# Fitting an antibody to an mRNA interferase

This site on an mRNA interferase poses a mixed chemical problem: a loop bearing tryptophan, proline and leucine lies near arginines and acidic residues. A binder has to cover nonpolar surface while compensating any charged group it takes out of water.

Target sequence: MPRRGTNGRPRTTDHGPRHSATGWPVLRGEIWQVDLSPVRGSEPDKQWPAIVVSNDRANSTAARLGRGVISVVPITSNADRVYPFQVLLSPGPSGLTVESKGQAEQVRSIAVQRFMRRIGRVSSTELAAIDDALRLHLDL

Starting antibody Fv: VH: EVTLKESGPALVKPTQTLTLTCTFSGFSLDDSDNYVGWIRQPPGKALEWLANIYYNDIKFYNPSLKNRLTISKDTSKNQVVLTMTNMDPVDTATYYCARWEFNYADVWGQGTMVTVSS VL: DIQMTQSPSSLSASVGDRVTITCLASEDINNDLAWYQQKPGKAPKLLIYAASKLQSGVPSRFSGSGSGTDYTLTISSLQPEDFATYYCQQIYNAGQTFGGGTKVEIK

Predicted starting complex, target first:
Amino acid sequence: MPRRGTNGRPRTTDHGPRHSATGWPVLRGEIWQVDLSPVRGSEPDKQWPAIVVSNDRANSTAARLGRGVISVVPITSNADRVYPFQVLLSPGPSGLTVESKGQAEQVRSIAVQRFMRRIGRVSSTELAAIDDALRLHLDL
Amino acid sequence: EVTLKESGPALVKPTQTLTLTCTFSGFSLDDSDNYVGWIRQPPGKALEWLANIYYNDIKFYNPSLKNRLTISKDTSKNQVVLTMTNMDPVDTATYYCARWEFNYADVWGQGTMVTVSS
Amino acid sequence: DIQMTQSPSSLSASVGDRVTITCLASEDINNDLAWYQQKPGKAPKLLIYAASKLQSGVPSRFSGSGSGTDYTLTISSLQPEDFATYYCQQIYNAGQTFGGGTKVEIK
Repeated sequence: MPRRGTNGRPRTTDHGPRHSATGWPVLRGEIWQVDLSPVRGSEPDKQWPAIVVSNDRANSTAARLGRGVISVVPITSNADRVYPFQVLLSPGPSGLTVESKGQAEQVRSIAVQRFMRRIGRVSSTELAAIDDALRLHLDL
Repeated sequence: EVTLKESGPALVKPTQTLTLTCTFSGFSLDDSDNYVGWIRQPPGKALEWLANIYYNDIKFYNPSLKNRLTISKDTSKNQVVLTMTNMDPVDTATYYCARWEFNYADVWGQGTMVTVSS
Repeated sequence: DIQMTQSPSSLSASVGDRVTITCLASEDINNDLAWYQQKPGKAPKLLIYAASKLQSGVPSRFSGSGSGTDYTLTISSLQPEDFATYYCQQIYNAGQTFGGGTKVEIK
């Protein structure tokens, strides 16, 4: 069962930096709403769910200092086809509302200031699958 | 079945340090899906969140109390410990530990009443 | 710091009544809101998560609605076991602020 709705999603405001606006730590395997637009602070409809995949020591330092990058795997609700470098994600405890997929081939580094809202967390099984998809994609 | 139980002193004198232990079963803090934390409730008053601790020892505290609070864990014993310094009569409350599954405190201990008086 | 203002602070109702409790957040919390029920001498029990989702084992007469800053808990037909104090909580930020509570009493 879905745990979260996106109804009434916050719009970008003219406040100072929004890193840690929620104050939650950023941990590996968590799903965050991130701003993937070319210009930081763009329209809210350019925000996407993504899975944190960088190590927690680095994640915690970046979030605490409000500077640096955190690596993420974007999520899409278009799960019609799931390639070997992608992972099917279940809704419910993860905080996702519909069956989705993580796209490990689209892994990217995101400035910590682009982390808007904590949505949930993938299961340990799903995170292990994301690890395998990253290894496959990156030839590690 | 997930359970949590608080233990510690029922009476504390002003200025003393309170130490509370939460012993839990049915889940593990090694599992990154679970967080443990503390909430308190003064008699007849609202709930107040105090602190959380994660599997990787990341901690966060209520900002109004952070200088007085320390949270720690012993994963091998399934225990989380809260320490609160410089207790005052206004800190008289029932103290709960709880499990967060992702975002929500979904299982609570029965609570332990701590009275702070001379 | 996000403040949660609950109203009313108390109400009297009869079995069978529709009861509505409101919770106002000081800023948009994007449905990151929980509702709890607490009976005297007991720990709180999670009823509603994500503003509108029913926790497992909670009767369908409980429902949550709202968005942005305005949220509502509704009990469609109050039962004897529903006389309790109800709390909202935001989990939008790590401050995890609770409302002041609404005590539902027998009329």

All structures and outcomes here are computed, not measured. H: and L: mark the binder's heavy and light chains, and unprefixed residues belong to the target. Numbering runs sequentially along each chain. Every mutant is built on the template, the best design so far.

## 1. H:Ile58Met and L:Tyr49Trp

Do these swaps reduce binding to the target?

Prediction: Yes, they reduce it. The first puts a more flexible side chain in CDR-H2, and the second enlarges a framework ring. Neither the starting design nor the mutant docks convincingly, so contacts cannot explain the decline. The start remains the template.

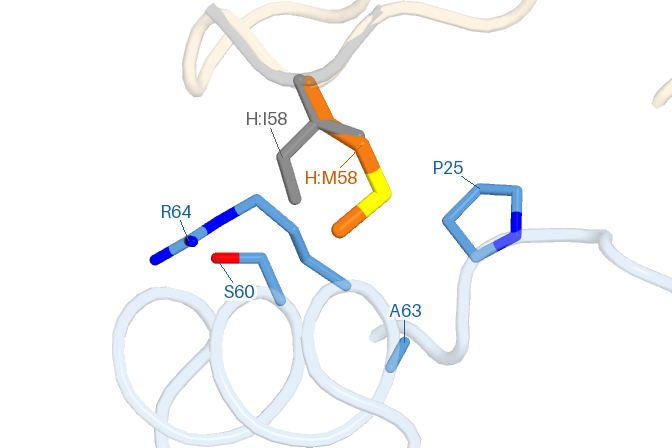
H:Ile58Met near target Pro25 and Ser60, with the old binder overlaid on the new pose (old side chain gray, new orange, target blue). These views use one predicted model apiece and draw its polar contacts as dashes; the description keeps to bonds found in a majority of the models.

## 2. L:Tyr92Phe, L:Asn93Tyr and L:Ala94Gly

Would these swaps be a gain or a loss for binding?

Prediction: A loss. CDR-L3 sheds a hydroxyl, gains a ring and acquires a flexible glycine. There is still no reliable pose to reveal the cause, and the template stays.

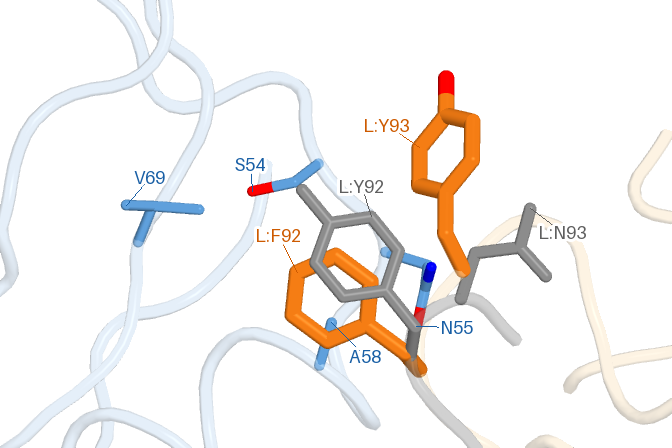
L:Tyr92Phe and L:Asn93Tyr near target Asn55 and Val69, with the old binder overlaid on the new pose.

## 3. H:Phe60Val and H:Phe102Asn

How does predicted affinity change with these swaps?

Prediction: It rises, and a credible pose emerges. H:Val60 in CDR-H2 rests against target Pro25, a good nonpolar match, while H:Asn102 in CDR-H3 only grazes Pro93. Removing a bulky ring may let the antibody settle, though neither swap can be credited alone. This mutant becomes the template.

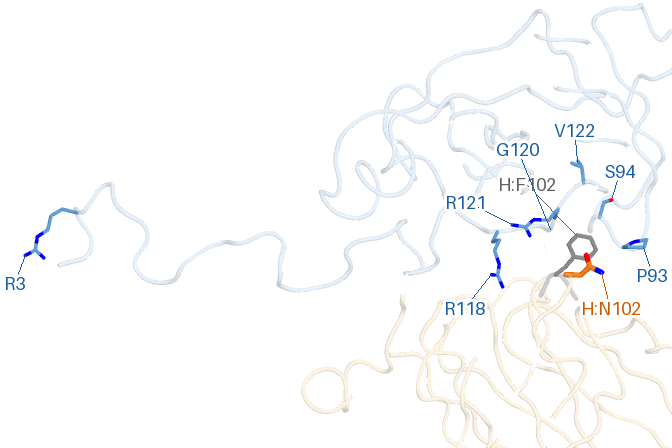
H:Phe102Asn with target Pro93, Arg118 and Arg121.

## 4. L:Asn30Asp, L:Ile91Met and L:Asn93Ile

Should this mutant be considered a downgrade from the template?

Prediction: Yes, a severe one. In the template, L:Asn30 in CDR-L1 touches target Arg117. In CDR-L3, L:Ile91 hydrogen-bonds through its backbone to Trp24, and L:Asn93 lies against Thr22. Aspartate beside arginine looks attractive, yet the mutant has no dependable pose and is dropped. Disturbance of CDR-L3 is one possible cause.

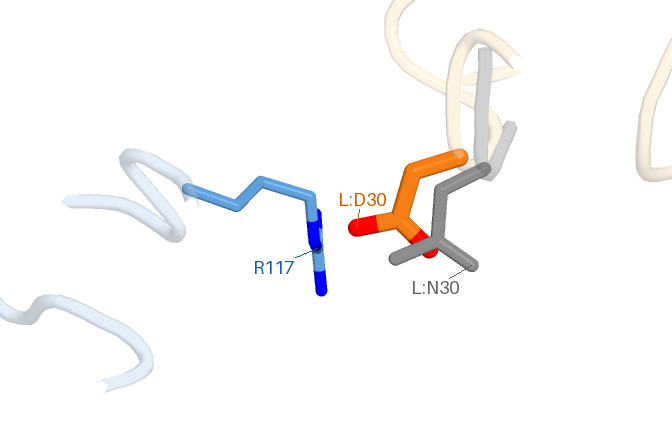
L:Asn30Asp beside target Arg117, overlaid on the template's pose.

## 5. H:Asp33Asn, H:Tyr55Thr and L:Ala94Val

Claim: this mutant binds better than the template. Agree or disagree?

Prediction: Disagree; it is expected to bind far worse. The template's H:Asp33 (CDR-H1) forms a salt bridge with target Arg121, and H:Tyr55 (CDR-H2) hydrogen-bonds to Asp56. L:Ala94 (CDR-L3) nestles against Gly23 and Trp24, bonding backbone to backbone with Thr22. Lost charge, shorter reach or crowding by valine could each explain why the mutant cannot be placed reliably. The template stands.

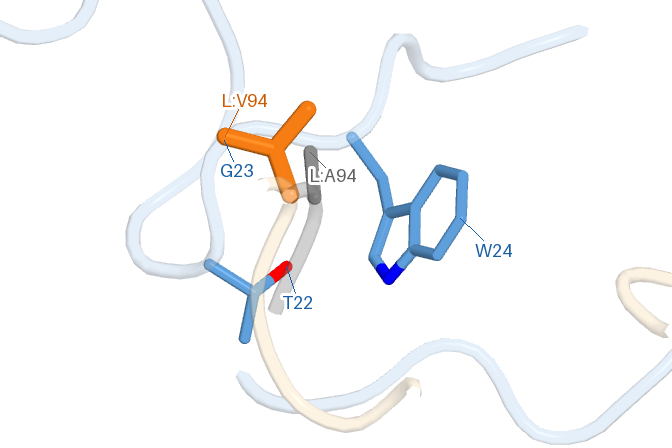
L:Ala94Val near target Thr22, Gly23 and Trp24, overlaid on the template's pose.

## 6. H:Trp100Leu and L:Ile91Tyr

Can this mutant out-bind the template?

Prediction: No, it falls short and is set aside. Neither residue at H:100 in CDR-H3 makes lasting target contact, and L:Tyr91 keeps the backbone bond to Trp24. Elsewhere, target Arg118 trades H:Asn103 for H:Asn102 as a partner, and H:Tyr35 gains a hydrogen bond to Arg121. The swaps may therefore act indirectly, by reshaping neighboring loops.

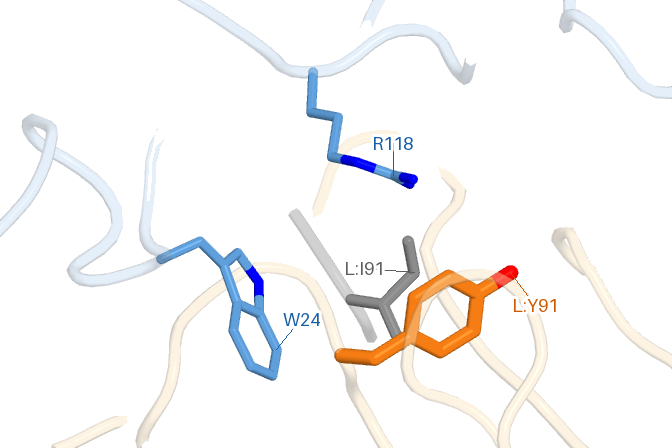
L:Ile91Tyr with target Trp24 and Arg118.

## 7. H:Tyr35Ser and H:Asn52Asp

Do these swaps reduce binding?

Prediction: Yes, sharply, so neither is kept. In the template, H:Tyr35 in CDR-H1 leans on target Trp24 and hydrogen-bonds to Arg118. Serine is probably too short to do both. H:Asn52 in CDR-H2 has no persistent target partner, but a charge there could also be costly. The mutant yields no trustworthy pose to separate these ideas.

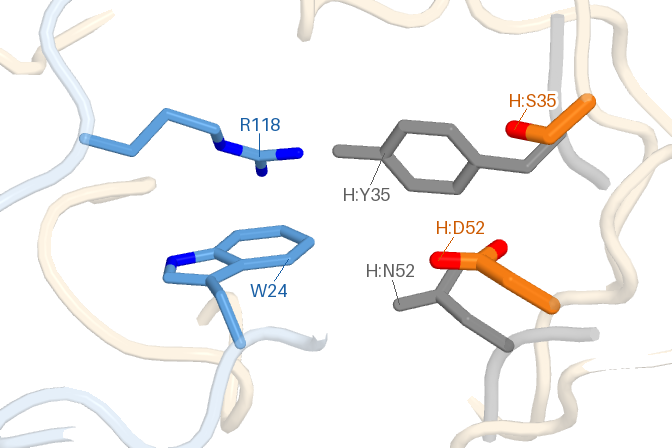
H:Tyr35Ser and H:Asn52Asp with target Trp24 and Arg118.

## 8. L:Ile91Thr and L:Tyr92Val

Would this pair be a gain or a loss for binding?

Prediction: A large loss, leaving the template unchanged. Both original CDR-L3 residues make backbone hydrogen bonds to target Trp24, and L:Tyr92 also contacts Thr22 and Arg117. The mutant lacks a clear pose. Smaller side chains may sacrifice both packing and the loop shape those bonds need.

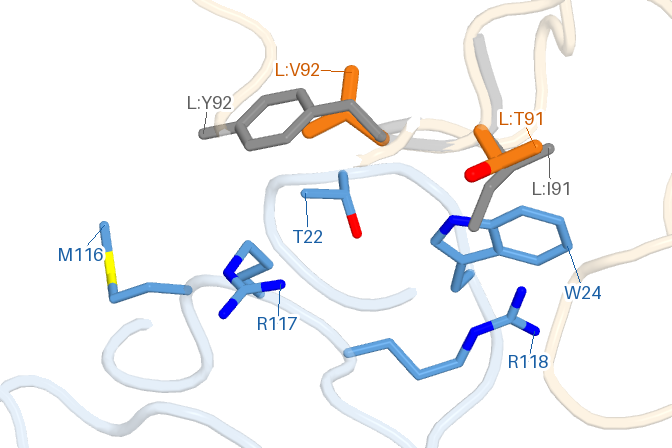
L:Ile91Thr and L:Tyr92Val near target Thr22, Trp24 and Arg117, overlaid on the template's pose.

## 9. L:Asn30Trp and L:Asp32Gly

What happens to predicted affinity with these swaps?

Prediction: It falls steeply. Both template residues in CDR-L1 engage target Arg117, L:Asn30 by packing and L:Asp32 through a salt bridge. Glycine removes the charge and may loosen the loop, while tryptophan may fit poorly. With docking now uncertain, the cause stays unresolved. Neither swap carries forward.

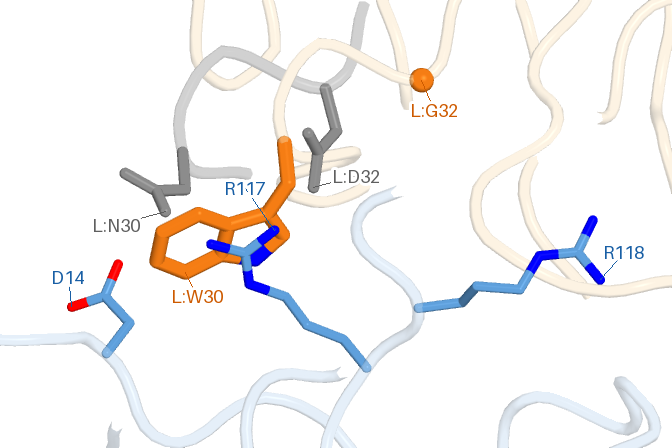
L:Asn30Trp and L:Asp32Gly with target Asp14, Arg117 and Arg118.

## 10. H:Tyr54Val, H:Tyr55His and L:Asn93Tyr

Is this mutant a downgrade from the template?

Prediction: Yes, a major one. The template's H:Tyr54 covers target Pro25 and Leu27, H:Tyr55 bonds to Asp56, and L:Asn93 meets Thr22. Shrinking both CDR-H2 tyrosines plausibly weakens their contacts, though the new CDR-L3 ring could also interfere. No convincing pose remains, and the template is retained.

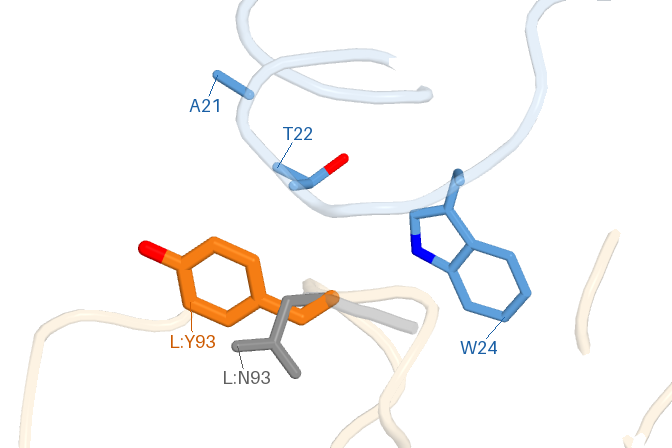
L:Asn93Tyr near target Ala21, Thr22 and Trp24, overlaid on the template's pose.

## 11. H:Asn102Phe and L:Gln96Met

Claim: these swaps make a better binder. Agree or disagree?

Prediction: Disagree; modelled binding is much worse, and both are discarded. In the template, H:Asn102 merely brushes target Pro93, while L:Gln96 in CDR-L3 presses against Trp24. Like the earlier designs carrying H:Phe102, this one has no reliable pose. That casts suspicion on the ring without clearing the methionine.

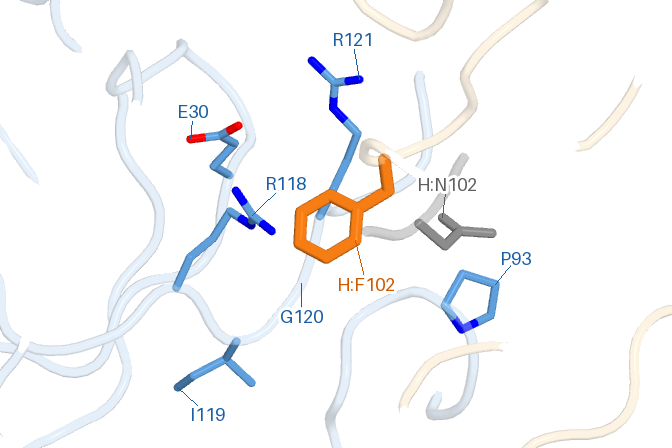
H:Asn102Phe with target Glu30, Pro93 and Arg118.

## 12. H:Asn52Leu, L:Asn30Arg and L:Asp32Glu

Can this combination out-bind the template?

Prediction: No, it falls short, and the template holds. The pose shifts, with H:Leu52 gaining contact with target Trp24 and H:Ser32 changing how it hydrogen-bonds to Arg121. However, L:Arg30 loses touch with Arg117, perhaps through charge repulsion, and L:Glu32 only skims the arginine that aspartate had bridged. The new packing apparently cannot compensate.

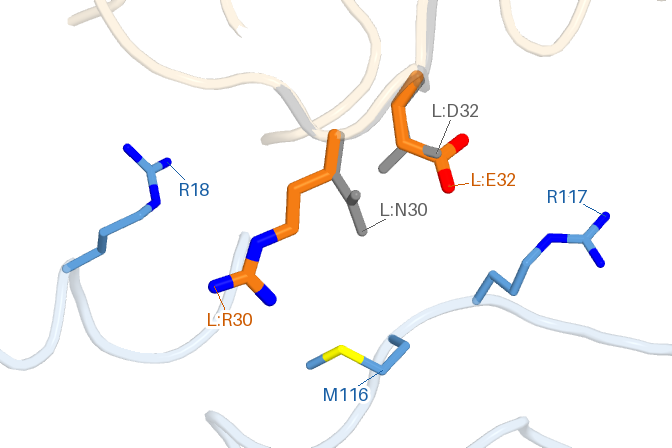
L:Asn30Arg and L:Asp32Glu near target Arg18 and Arg117, with the old binder overlaid on the new pose.

## 13. H:Asp33Trp, L:Asn93Val and L:Gln96Leu

Do these swaps weaken binding?

Prediction: Yes, greatly, and none is adopted. Three polar residues that met target Arg121, Thr22 and Trp24, respectively, turn hydrophobic, and the pose becomes uncertain. As in mutant 5, losing the H:Asp33 salt bridge is a plausible cause, but neither mutant isolates it.

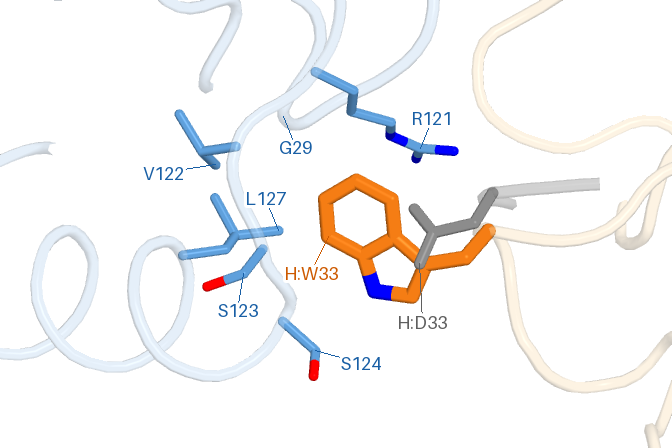
H:Asp33Trp with target Gly29, Arg121 and Ser123.

## 14. H:Asn103Tyr and L:Asn30Tyr

Would two new tyrosines be a gain or a loss for binding?

Prediction: A gain. H:Asn103 in CDR-H3 touches and hydrogen-bonds to target Arg118. The longer H:Tyr103 instead lies across Glu30, Arg118 and Gly120, hydrogen-bonding to Glu30 and the Gly120 backbone. L:Tyr30 maintains contact with Arg117, although the L:Asp32 salt bridge disappears and so seems dispensable. The broader CDR-H3 contact may drive the gain, but the swaps are only tested together. Both enter the template.

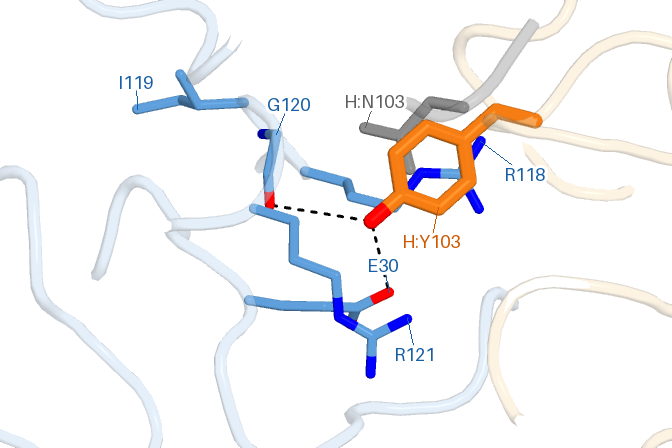
H:Asn103Tyr with target Glu30, Arg118 and Gly120.

## 15. H:Asp30Thr, H:Val36Ala and H:Lys59Thr

How does predicted affinity respond to these swaps?

Prediction: It rises, and all three are kept. Before and after, H:30 and H:36 in CDR-H1 make no sustained target contact, and H:59 in CDR-H2 scarcely reaches His19. Nearby H:Ser32 gains contact with target Leu27, suggesting a loop adjustment, but direct contacts do not explain the improvement.

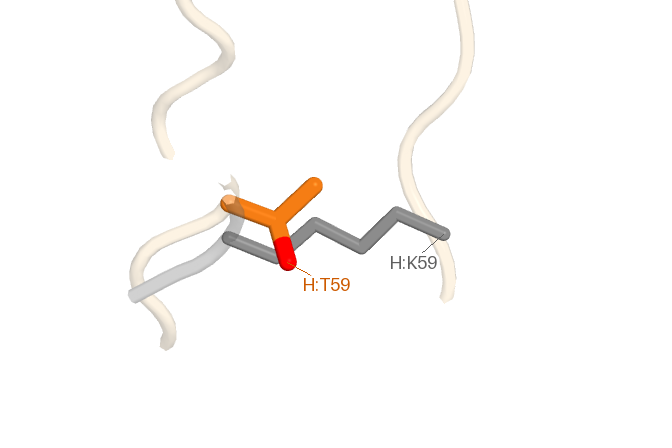
H:Lys59Thr, with no target residue near enough to draw.

## What this target wants

Mutant 15 is the overall best, predicted to bind far better than the start. It combines H:Asp30Thr, H:Val36Ala, H:Lys59Thr, H:Phe60Val, H:Phe102Asn, H:Asn103Tyr and L:Asn30Tyr.

Final sequence: VH: EVTLKESGPALVKPTQTLTLTCTFSGFSLTDSDNYAGWIRQPPGKALEWLANIYYNDITVYNPSLKNRLTISKDTSKNQVVLTMTNMDPVDTATYYCARWENYYADVWGQGTMVTVSS VL: DIQMTQSPSSLSASVGDRVTITCLASEDIYNDLAWYQQKPGKAPKLLIYAASKLQSGVPSRFSGSGSGTDYTLTISSLQPEDFATYYCQQIYNAGQTFGGGTKVEIK

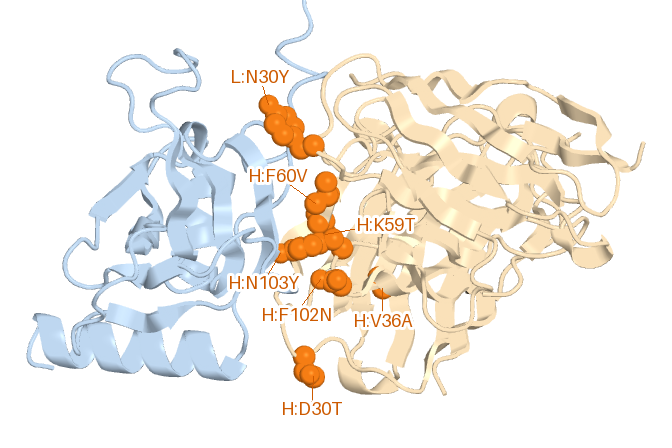
The final complex, with the target pale blue, the binder pale orange and side chains that differ from the start as orange spheres.

The predictions favor nonpolar cover for target Pro25 from H:Tyr54, H:Ile58 and a compact H:Val60, with H:Tyr54 and H:Ser32 also meeting Leu27. They favor keeping L:Ile91, L:Tyr92, L:Asn93, a small L:Ala94 and L:Gln96, which together hold Thr22 through Trp24 by packing and backbone hydrogen bonds.

Around the target's charges, they favor an acid at H:33 for Arg121, hydrogen-bonding tyrosines at H:55 and H:103 for Asp56 and Glu30, and a neutral partner such as L:Tyr30 for Arg117.

They disfavor phenylalanine at H:102, arginine at L:30, remodelling CDR-L3, and shrinking the tyrosines at H:35, H:54 and H:55. Because every mutant combines swaps, each single-position preference remains an inference.